# Fitting an antibody to a charged site on a DUF2203 protein

A surface that mixes acids, bases and exposed aromatic rings poses an awkward problem: a binder must cover the nonpolar parts without burying a charge that has no partner. This site, on a bacterial DUF2203 family protein, posed that problem for an antibody Fv. All structures and binding effects described here were predicted, and none were measured.

Target sequence: MNYQHTIHFTLEAANDKLDNIKADIEEMMNLKRKLDQKGFDVYSHSYLGGSGPNGQGAFPEEMEGLINILRRLNDDGVIVKGIDRGLVDFPHLRNNGEEVYLCWKYGEGDINWWHTIPDGFSGRRNISEL

Starting antibody: VH: QVQLKESGPGLVAPSQSLSITCTVSGFSLTSYSVNWIRQPPGKGLEWLGMIEWSGYTLYNSALKSRLSITKDNSKSQVFLKMNSLQTDDTARYYCARDLSRLDPSLVFNYWGQGTLVTVSA VL: DIQMTQTTSSLSASLGDRVTISCRASHDVKHFLNWYQQKPDGTLKLLIYYIEYLQSGVPSRFSGSGSGTDYSLTISNLEQEDVATYFCQQSFADPSTFGGGTKLEIK

Predicted structure:
Amino acid sequence: MNYQHTIHFTLEAANDKLDNIKADIEEMMNLKRKLDQKGFDVYSHSYLGGSGPNGQGAFPEEMEGLINILRRLNDDGVIVKGIDRGLVDFPHLRNNGEEVYLCWKYGEGDINWWHTIPDGFSGRRNISEL
Amino acid sequence: QVQLKESGPGLVAPSQSLSITCTVSGFSLTSYSVNWIRQPPGKGLEWLGMIEWSGYTLYNSALKSRLSITKDNSKSQVFLKMNSLQTDDTARYYCARDLSRLDPSLVFNYWGQGTLVTVSA
Amino acid sequence: DIQMTQTTSSLSASLGDRVTISCRASHDVKHFLNWYQQKPDGTLKLLIYYIEYLQSGVPSRFSGSGSGTDYSLTISNLEQEDVATYFCQQSFADPSTFGGGTKLEIK
Repeated sequence: MNYQHTIHFTLEAANDKLDNIKADIEEMMNLKRKLDQKGFDVYSHSYLGGSGPNGQGAFPEEMEGLINILRRLNDDGVIVKGIDRGLVDFPHLRNNGEEVYLCWKYGEGDINWWHTIPDGFSGRRNISEL
Repeated sequence: QVQLKESGPGLVAPSQSLSITCTVSGFSLTSYSVNWIRQPPGKGLEWLGMIEWSGYTLYNSALKSRLSITKDNSKSQVFLKMNSLQTDDTARYYCARDLSRLDPSLVFNYWGQGTLVTVSA
Repeated sequence: DIQMTQTTSSLSASLGDRVTISCRASHDVKHFLNWYQQKPDGTLKLLIYYIEYLQSGVPSRFSGSGSGTDYSLTISNLEQEDVATYFCQQSFADPSTFGGGTKLEIK
């Protein structure tokens, strides 16, 4: 069975991880807001597929701070789906073997939602159906 | 130059379906999300839903059962369909671009002029 | 849903005045508070996003402030072109929601 991800979370482990990364998620959102105000396109950074600074030489320290947070989350197996709104997914294996995402957005409490990988955020279902 | 323009039917009978087209220029639908917002006459603004750059959709839960948002990236068009119209669906309907490239912020930095849709028997 | 309340629905002021428009959220919106201007012809523009950041091309006489549940838009030197309805909007929680609007007129 070829899964899309190598790291998978139980619901309990995802909630524990979330408690550890909430401060990083808040800082990620804060840095994005500062970069928007400075006129920097975060997607110009090579980590996100871009070609480099928008003619300004070096990226500001807020950009490198943001990228460092994204790298740490990725190394932990956390998938950032929305930087502005703090939207993250945690890969999970259901009892039937299906690979899905546990889904959380900044401001929600514990993880209460999941979705299939193709359905995305808008297709999320309550954790009672997991 | 970023532009959005709504084109709709003007007048629709109750119980029928509404279809509105948002034609965009100056940006790619594969890079930005587009939102639909409406305003009944003399009233405030109501967010209806969004189609993301990726094609994912998010709808206002109060209207979700009646709404469908789709797009054609190559034609630079976003489509709003709303079923089972009632007279209180009379409103000016707007499309608006999200501020952020890729990840949606739900901040609407460019708006179309809006198109009036009247639902009347 | 987070309810956004603008208790003042209509406001009259003189040219050159300083005007403050208030907006209250039913829940903390974590700085995700934005302001829009709707001209009499129905056209809408973003003025301010994330409480205080001016959109490109918006005159510096517009400013925003607030935190938690209480927010304000201030116009410091009212001009004729500022005749409009002003809406706050939260972009924190789904669905995104707007205040009821404050209509500003010049007397």

Residues are numbered sequentially along each chain, and those marked heavy or light belong to the antibody. Each design added mutations to the best so far, the incumbent, and was compared with it.

## Design 1

Were the antibody to take on light Tyr49His/Asp94Met, the predicted result would be a large loss of binding. Light Tyr49, a framework residue, had grazed target Asp36 and Gln37, while light Asp94 in CDR-L3 lay near target Arg85, Lys105 and Phe121. Removing an acid beside bases may have hurt, but the variant had no reliable pose to show it.

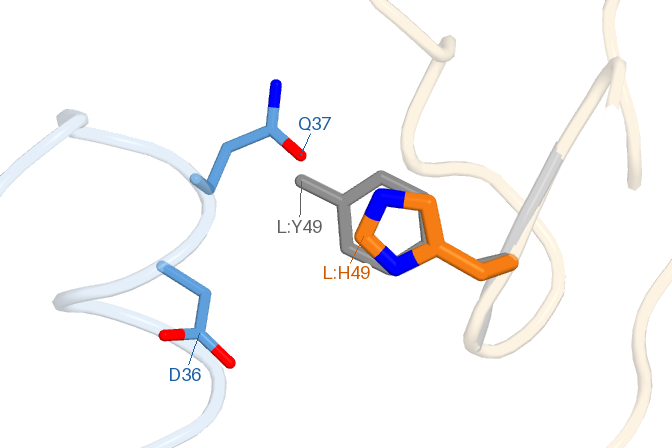
Light Tyr49His, overlaid on the incumbent's pose near target Asp36 and Gln37, with the old side chain gray, the new one orange and target residues blue. In every panel, a dashed line is a polar contact in that particular model; the description keeps to bonds found in a majority of the models.

## Design 2

The heavy Ser105Leu/light Phe92Tyr change hurt predicted binding severely. Heavy Ser105 in CDR-H3 had rested against target Asp84, and light Phe92 against target Gly107. The variant could not be placed with confidence. Leucine may have crowded the acid, though the new tyrosine hydroxyl could also have been responsible.

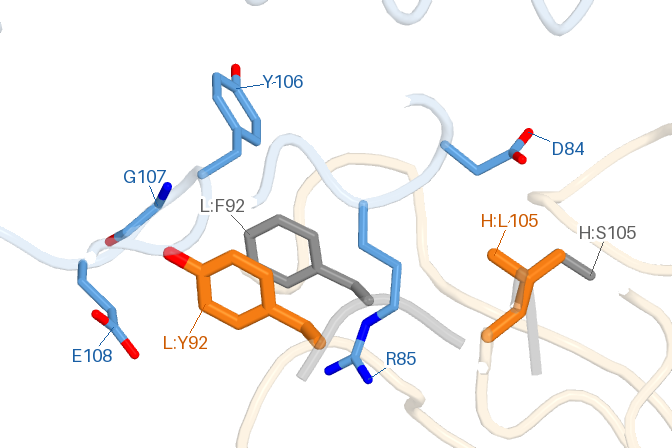
Heavy Ser105Leu/light Phe92Tyr with target Asp84, Arg85, Tyr106 and Gly107.

## Design 3

Carrying heavy Leu99Gln, the modelled complex appeared about as stable as the incumbent. Neither side chain at this CDR-H3 position touched the target consistently, which probably explained the tolerance. The mutation was not kept.

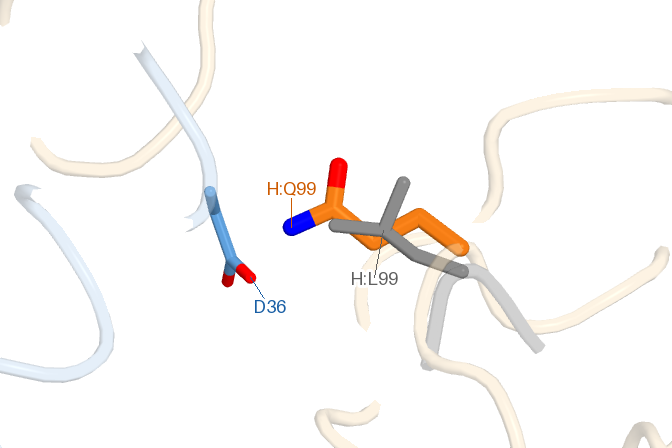
Heavy Leu99Gln with target Asp36.

## Design 4

In predicted binding, light Asp94Tyr made the antibody far inferior to the incumbent. Changed alone, this position mattered despite its faint contacts. No dependable pose emerged, but the carboxylate had plausibly attracted target Arg85 and Lys105, since charges act beyond touching distance.

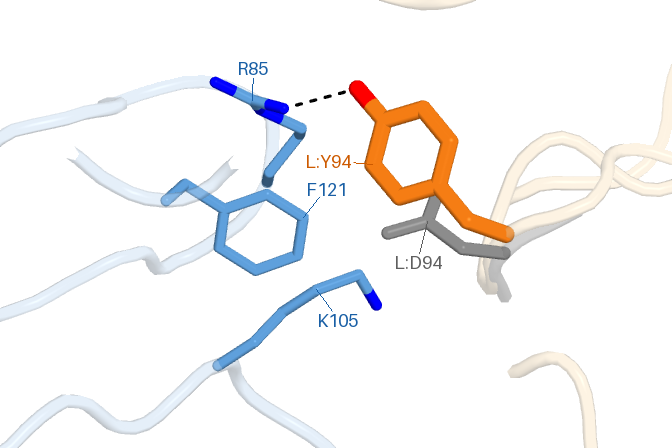
Light Asp94Tyr with target Arg85, Lys105 and Phe121.

## Design 5

Computed binding under heavy Leu58Val/Arg101Phe was greatly impaired. Heavy Leu58 in CDR-H2 had covered target Phe121 and Ser122, and heavy Arg101 had leaned on target Tyr43. Valine's shorter reach or the lost positive charge could have been the cause, and the uncertain pose settled neither.

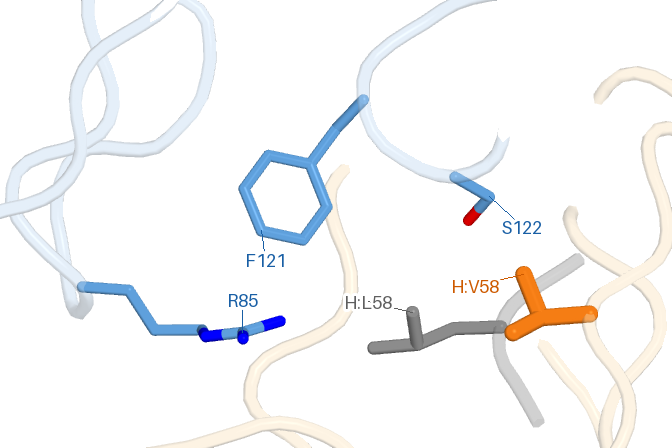
Heavy Leu58Val with target Arg85, Phe121 and Ser122.

## Design 6

Adopting heavy Ser100Leu/light Tyr50Ile resulted in a steep loss of predicted binding. Heavy Ser100 had hydrogen-bonded to target Asp84, and light Tyr50 in CDR-L2 had lain against target Arg33. The new contacts could not be established, but leucine lacks a hydroxyl for the acid, and isoleucine offers arginine no aromatic face.

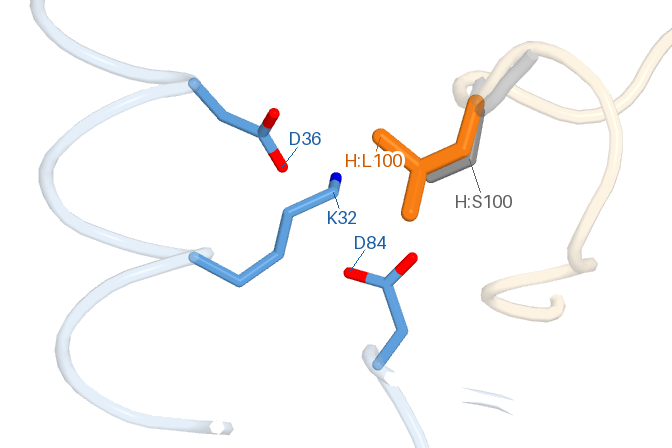
Heavy Ser100Leu, overlaid on the incumbent's pose, with target Lys32, Asp36 and Asp84.

## Design 7

The heavy Ser105Arg change sharply weakened predicted binding. Arginine beside target Asp84 might suggest a salt bridge, yet no convincing pose remained. The space serine occupied was perhaps too small, and nearby target Lys32 and Arg85 may have repelled the added charge.

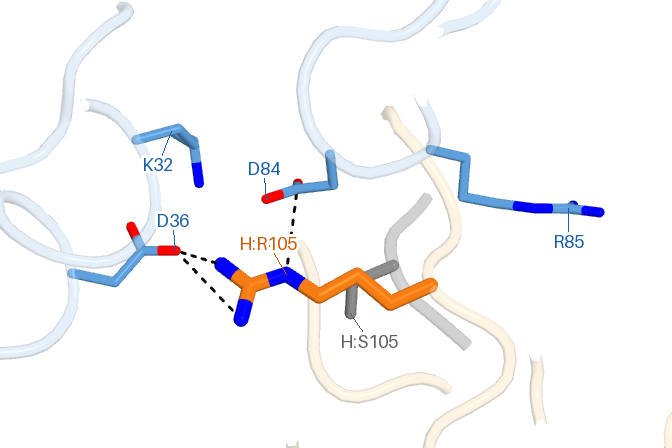
Heavy Ser105Arg with target Lys32, Asp36, Asp84 and Arg85.

## Design 8

With heavy Ser100Tyr/Ser105His, the modelled complex appeared far less stable than the incumbent. Both serines had met target Asp84, and replacing them with rings left the binding geometry unresolved. Crowding was again a reasonable inference. The starting antibody remained the incumbent.

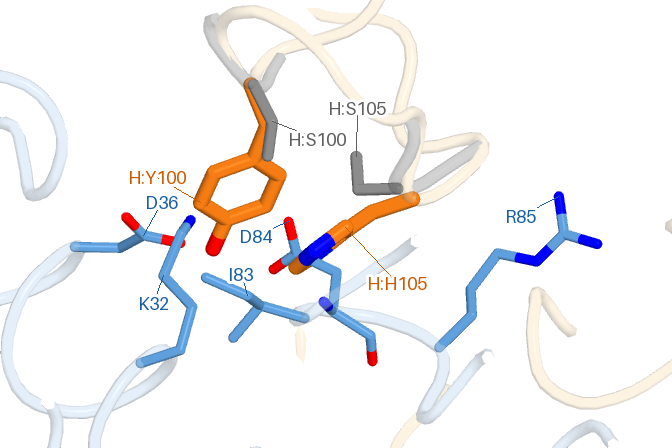
Heavy Ser100Tyr/Ser105His, overlaid on the incumbent's pose, with target Ile83, Asp84 and Arg85.

## Design 9

In terms of predicted binding, heavy Leu102Tyr/light Phe92Leu made the antibody far superior to the incumbent, and both mutations were carried forward. Heavy Tyr102 kept leucine's contact with target Tyr43, now pairing aromatic side chains. Light Phe92 had rested on target Gly107, whereas its replacement made a backbone hydrogen bond to target Lys105.

Elsewhere, light His31 gained packing and a hydrogen bond with target Arg33. The smaller leucine may have let the light chain settle closer, but neither mutation was tested alone.

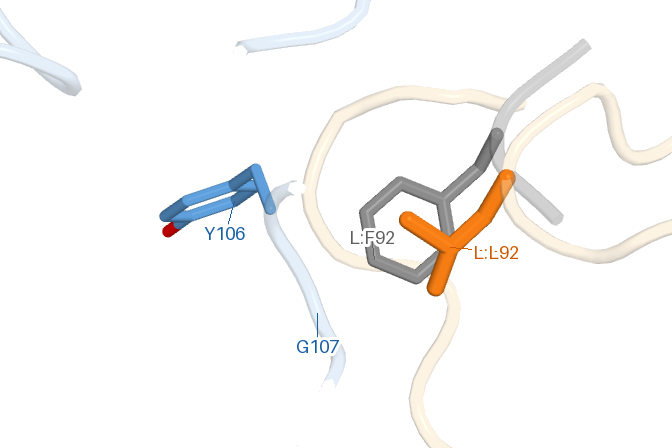
Light Phe92Leu with target Tyr106 and Gly107.

## Design 10

Predicted binding under heavy Ser105Asn/light Asp94Asn was badly impaired relative to the new incumbent. One mutation enlarged the side chain against target Asp84, and the other neutralized the acid near target Arg85 and Lys105. Both were chemically modest, yet together they left no trustworthy pose.

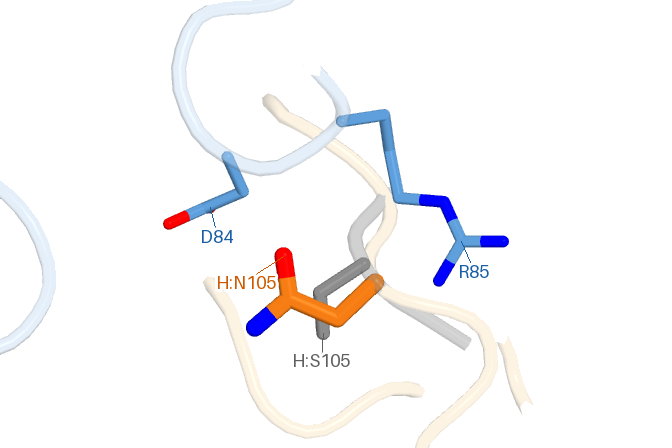
Heavy Ser105Asn with target Asp84 and Arg85.

## Design 11

Taking on heavy Thr57Lys/light Tyr53Ala brought a large loss of computed binding. Heavy position 57 only brushed target Ser122, before and after. Light Tyr53 had spanned target Arg33 and Gln37, but alanine reached only the latter, and light Tyr49 lost a hydrogen bond to that glutamine. The missing ring seemed the likelier cause, though it was not isolated.

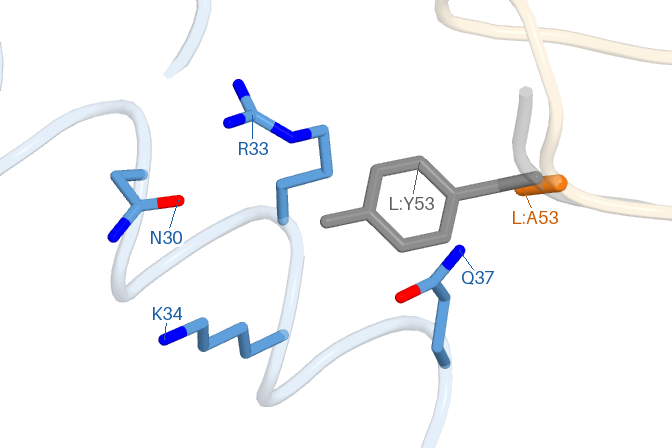
Light Tyr53Ala with target Arg33 and Gln37.

## Design 12

The heavy Tyr56Phe/Leu99Ile change hurt predicted binding. Heavy Tyr56 had hydrogen-bonded to the backbone of target Pro118. Phenylalanine lay against target Pro118, Asp119 and Gly120 without that bond. Heavy Ile99 also lost leucine's marginal contact with target Asp36, but since glutamine had been tolerated there earlier, the missing hydroxyl was the stronger suspect.

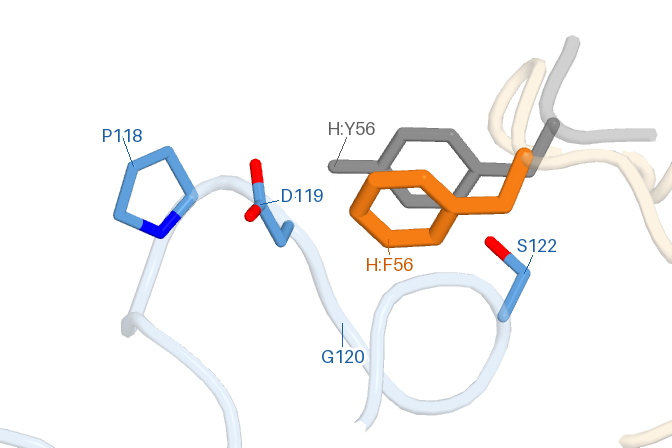
Heavy Tyr56Phe with target Pro118, Asp119 and Gly120.

## Design 13

Carrying heavy Pro104Asn/light Asp94Gln, the modelled complex appeared much less stable than the incumbent. Heavy Pro104's backbone hydrogen bond to target Arg85 gave way to a glancing contact. Light Gln94 skimmed target Phe121 but no longer reached target Arg85 or Lys105. Hydrogen bonds from light His31 to target Arg33 and light Tyr49 to target Gln37 also vanished, suggesting a wider disturbance, although heavy Leu58 gained contact with target Ser122.

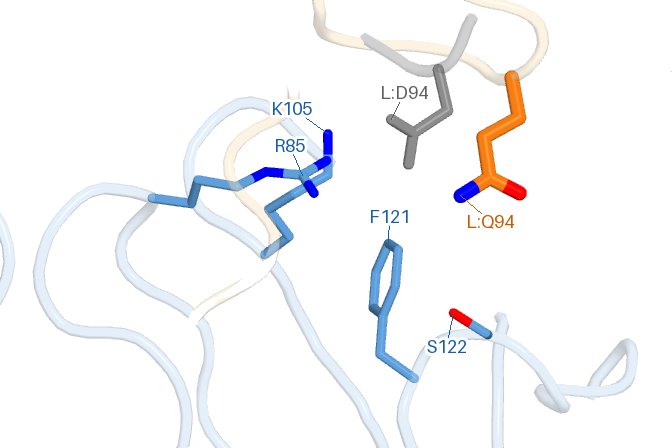
Light Asp94Gln with target Arg85, Lys105 and Phe121.

## Design 14

In expected affinity, light Phe32Tyr left the antibody far inferior to the incumbent. This CDR-L1 ring moved from target Arg85 and Tyr106 to target Met29 and Arg33, hydrogen-bonding to the latter, and light Tyr50 gained a hydrogen bond to target Asp36.

However, heavy Tyr56 and Pro104 lost their bonds to target Pro118 and Arg85, respectively, and light His31 left target Met29. Accommodating one hydroxyl apparently cost more across the interface than it returned locally.

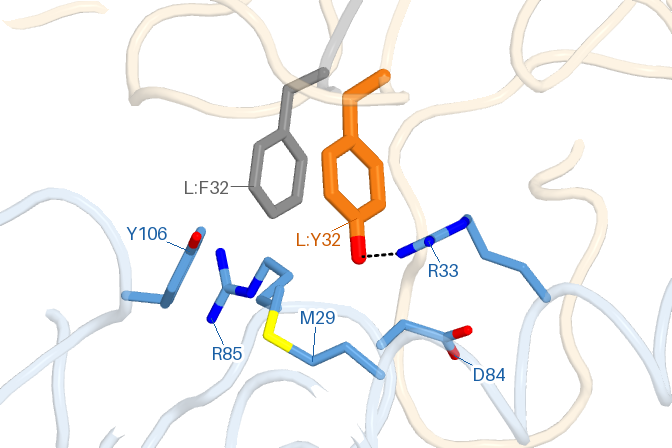
Light Phe32Tyr with target Met29, Arg33, Arg85 and Tyr106.

## Design 15

Predicted binding under heavy Pro104Ile was improved, and the mutation was kept. Isoleucine traded proline's backbone hydrogen bond for packing against target Arg85. Heavy Tyr102 gained a backbone hydrogen bond to target Tyr43, while heavy Asp103 and Leu106 settled against target Asp84 and Arg85, respectively. Asparagine had also removed the proline, albeit alongside another mutation, so the benefit here plausibly involved nonpolar contact with arginine's long side chain as well as a freer backbone.

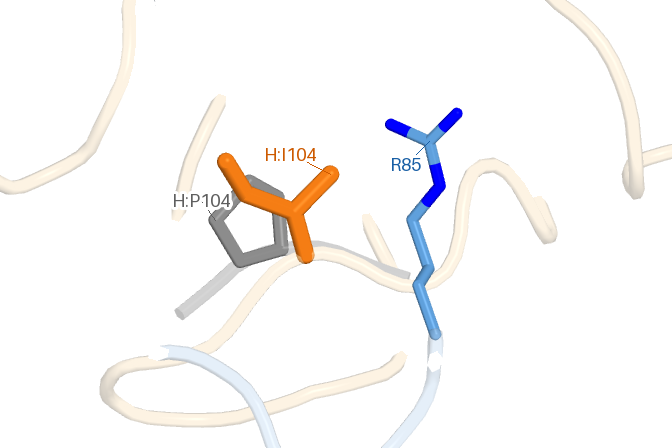
Heavy Pro104Ile with target Arg85.

## What the target wants

The best design carried heavy Leu102Tyr/Pro104Ile and light Phe92Leu. It was predicted to bind far better than the start, with a confidently modelled interface.

Final antibody: VH: QVQLKESGPGLVAPSQSLSITCTVSGFSLTSYSVNWIRQPPGKGLEWLGMIEWSGYTLYNSALKSRLSITKDNSKSQVFLKMNSLQTDDTARYYCARDLSRYDISLVFNYWGQGTLVTVSA VL: DIQMTQTTSSLSASLGDRVTISCRASHDVKHFLNWYQQKPDGTLKLLIYYIEYLQSGVPSRFSGSGSGTDYSLTISNLEQEDVATYFCQQSLADPSTFGGGTKLEIK

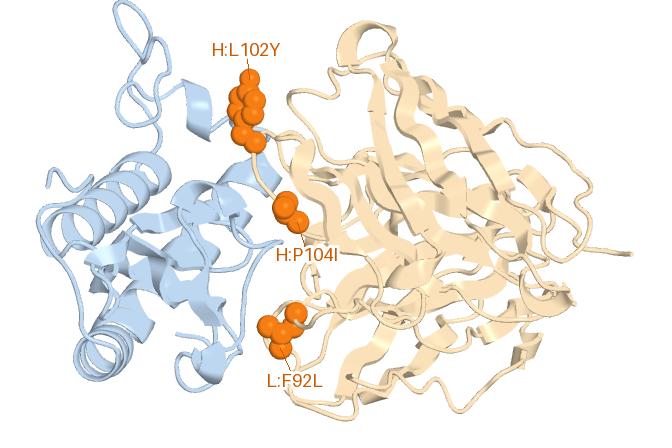
The final complex, with the target pale blue, the antibody pale orange and side chains that differ from the start as orange spheres.

The predictions favor a CDR-H3 fitted closely around target Asp84 and Arg85, with small serines at heavy 100 and 105 and nonpolar isoleucine at heavy 104. Tyrosine at heavy 102, against target Tyr43, and leucine at light 92, by target Lys105 and Tyr106, are favored as a pair. Charges should stay matched: in the final model, light Asp94 formed a salt bridge with target Arg85, and heavy Arg101 with target Asp41.

Around that core, the predictions favor tyrosines at light 50 and 53 against target Arg33, tyrosine at heavy 56 for the backbone of target Pro118, leucine at heavy 58 on target Phe121, and phenylalanine at light 32. Much of this rests on paired mutations. The clearest things to avoid, each tested alone, are a bulky base at heavy 105, a neutral ring in place of the acid at light 94, and an added hydroxyl at light 32.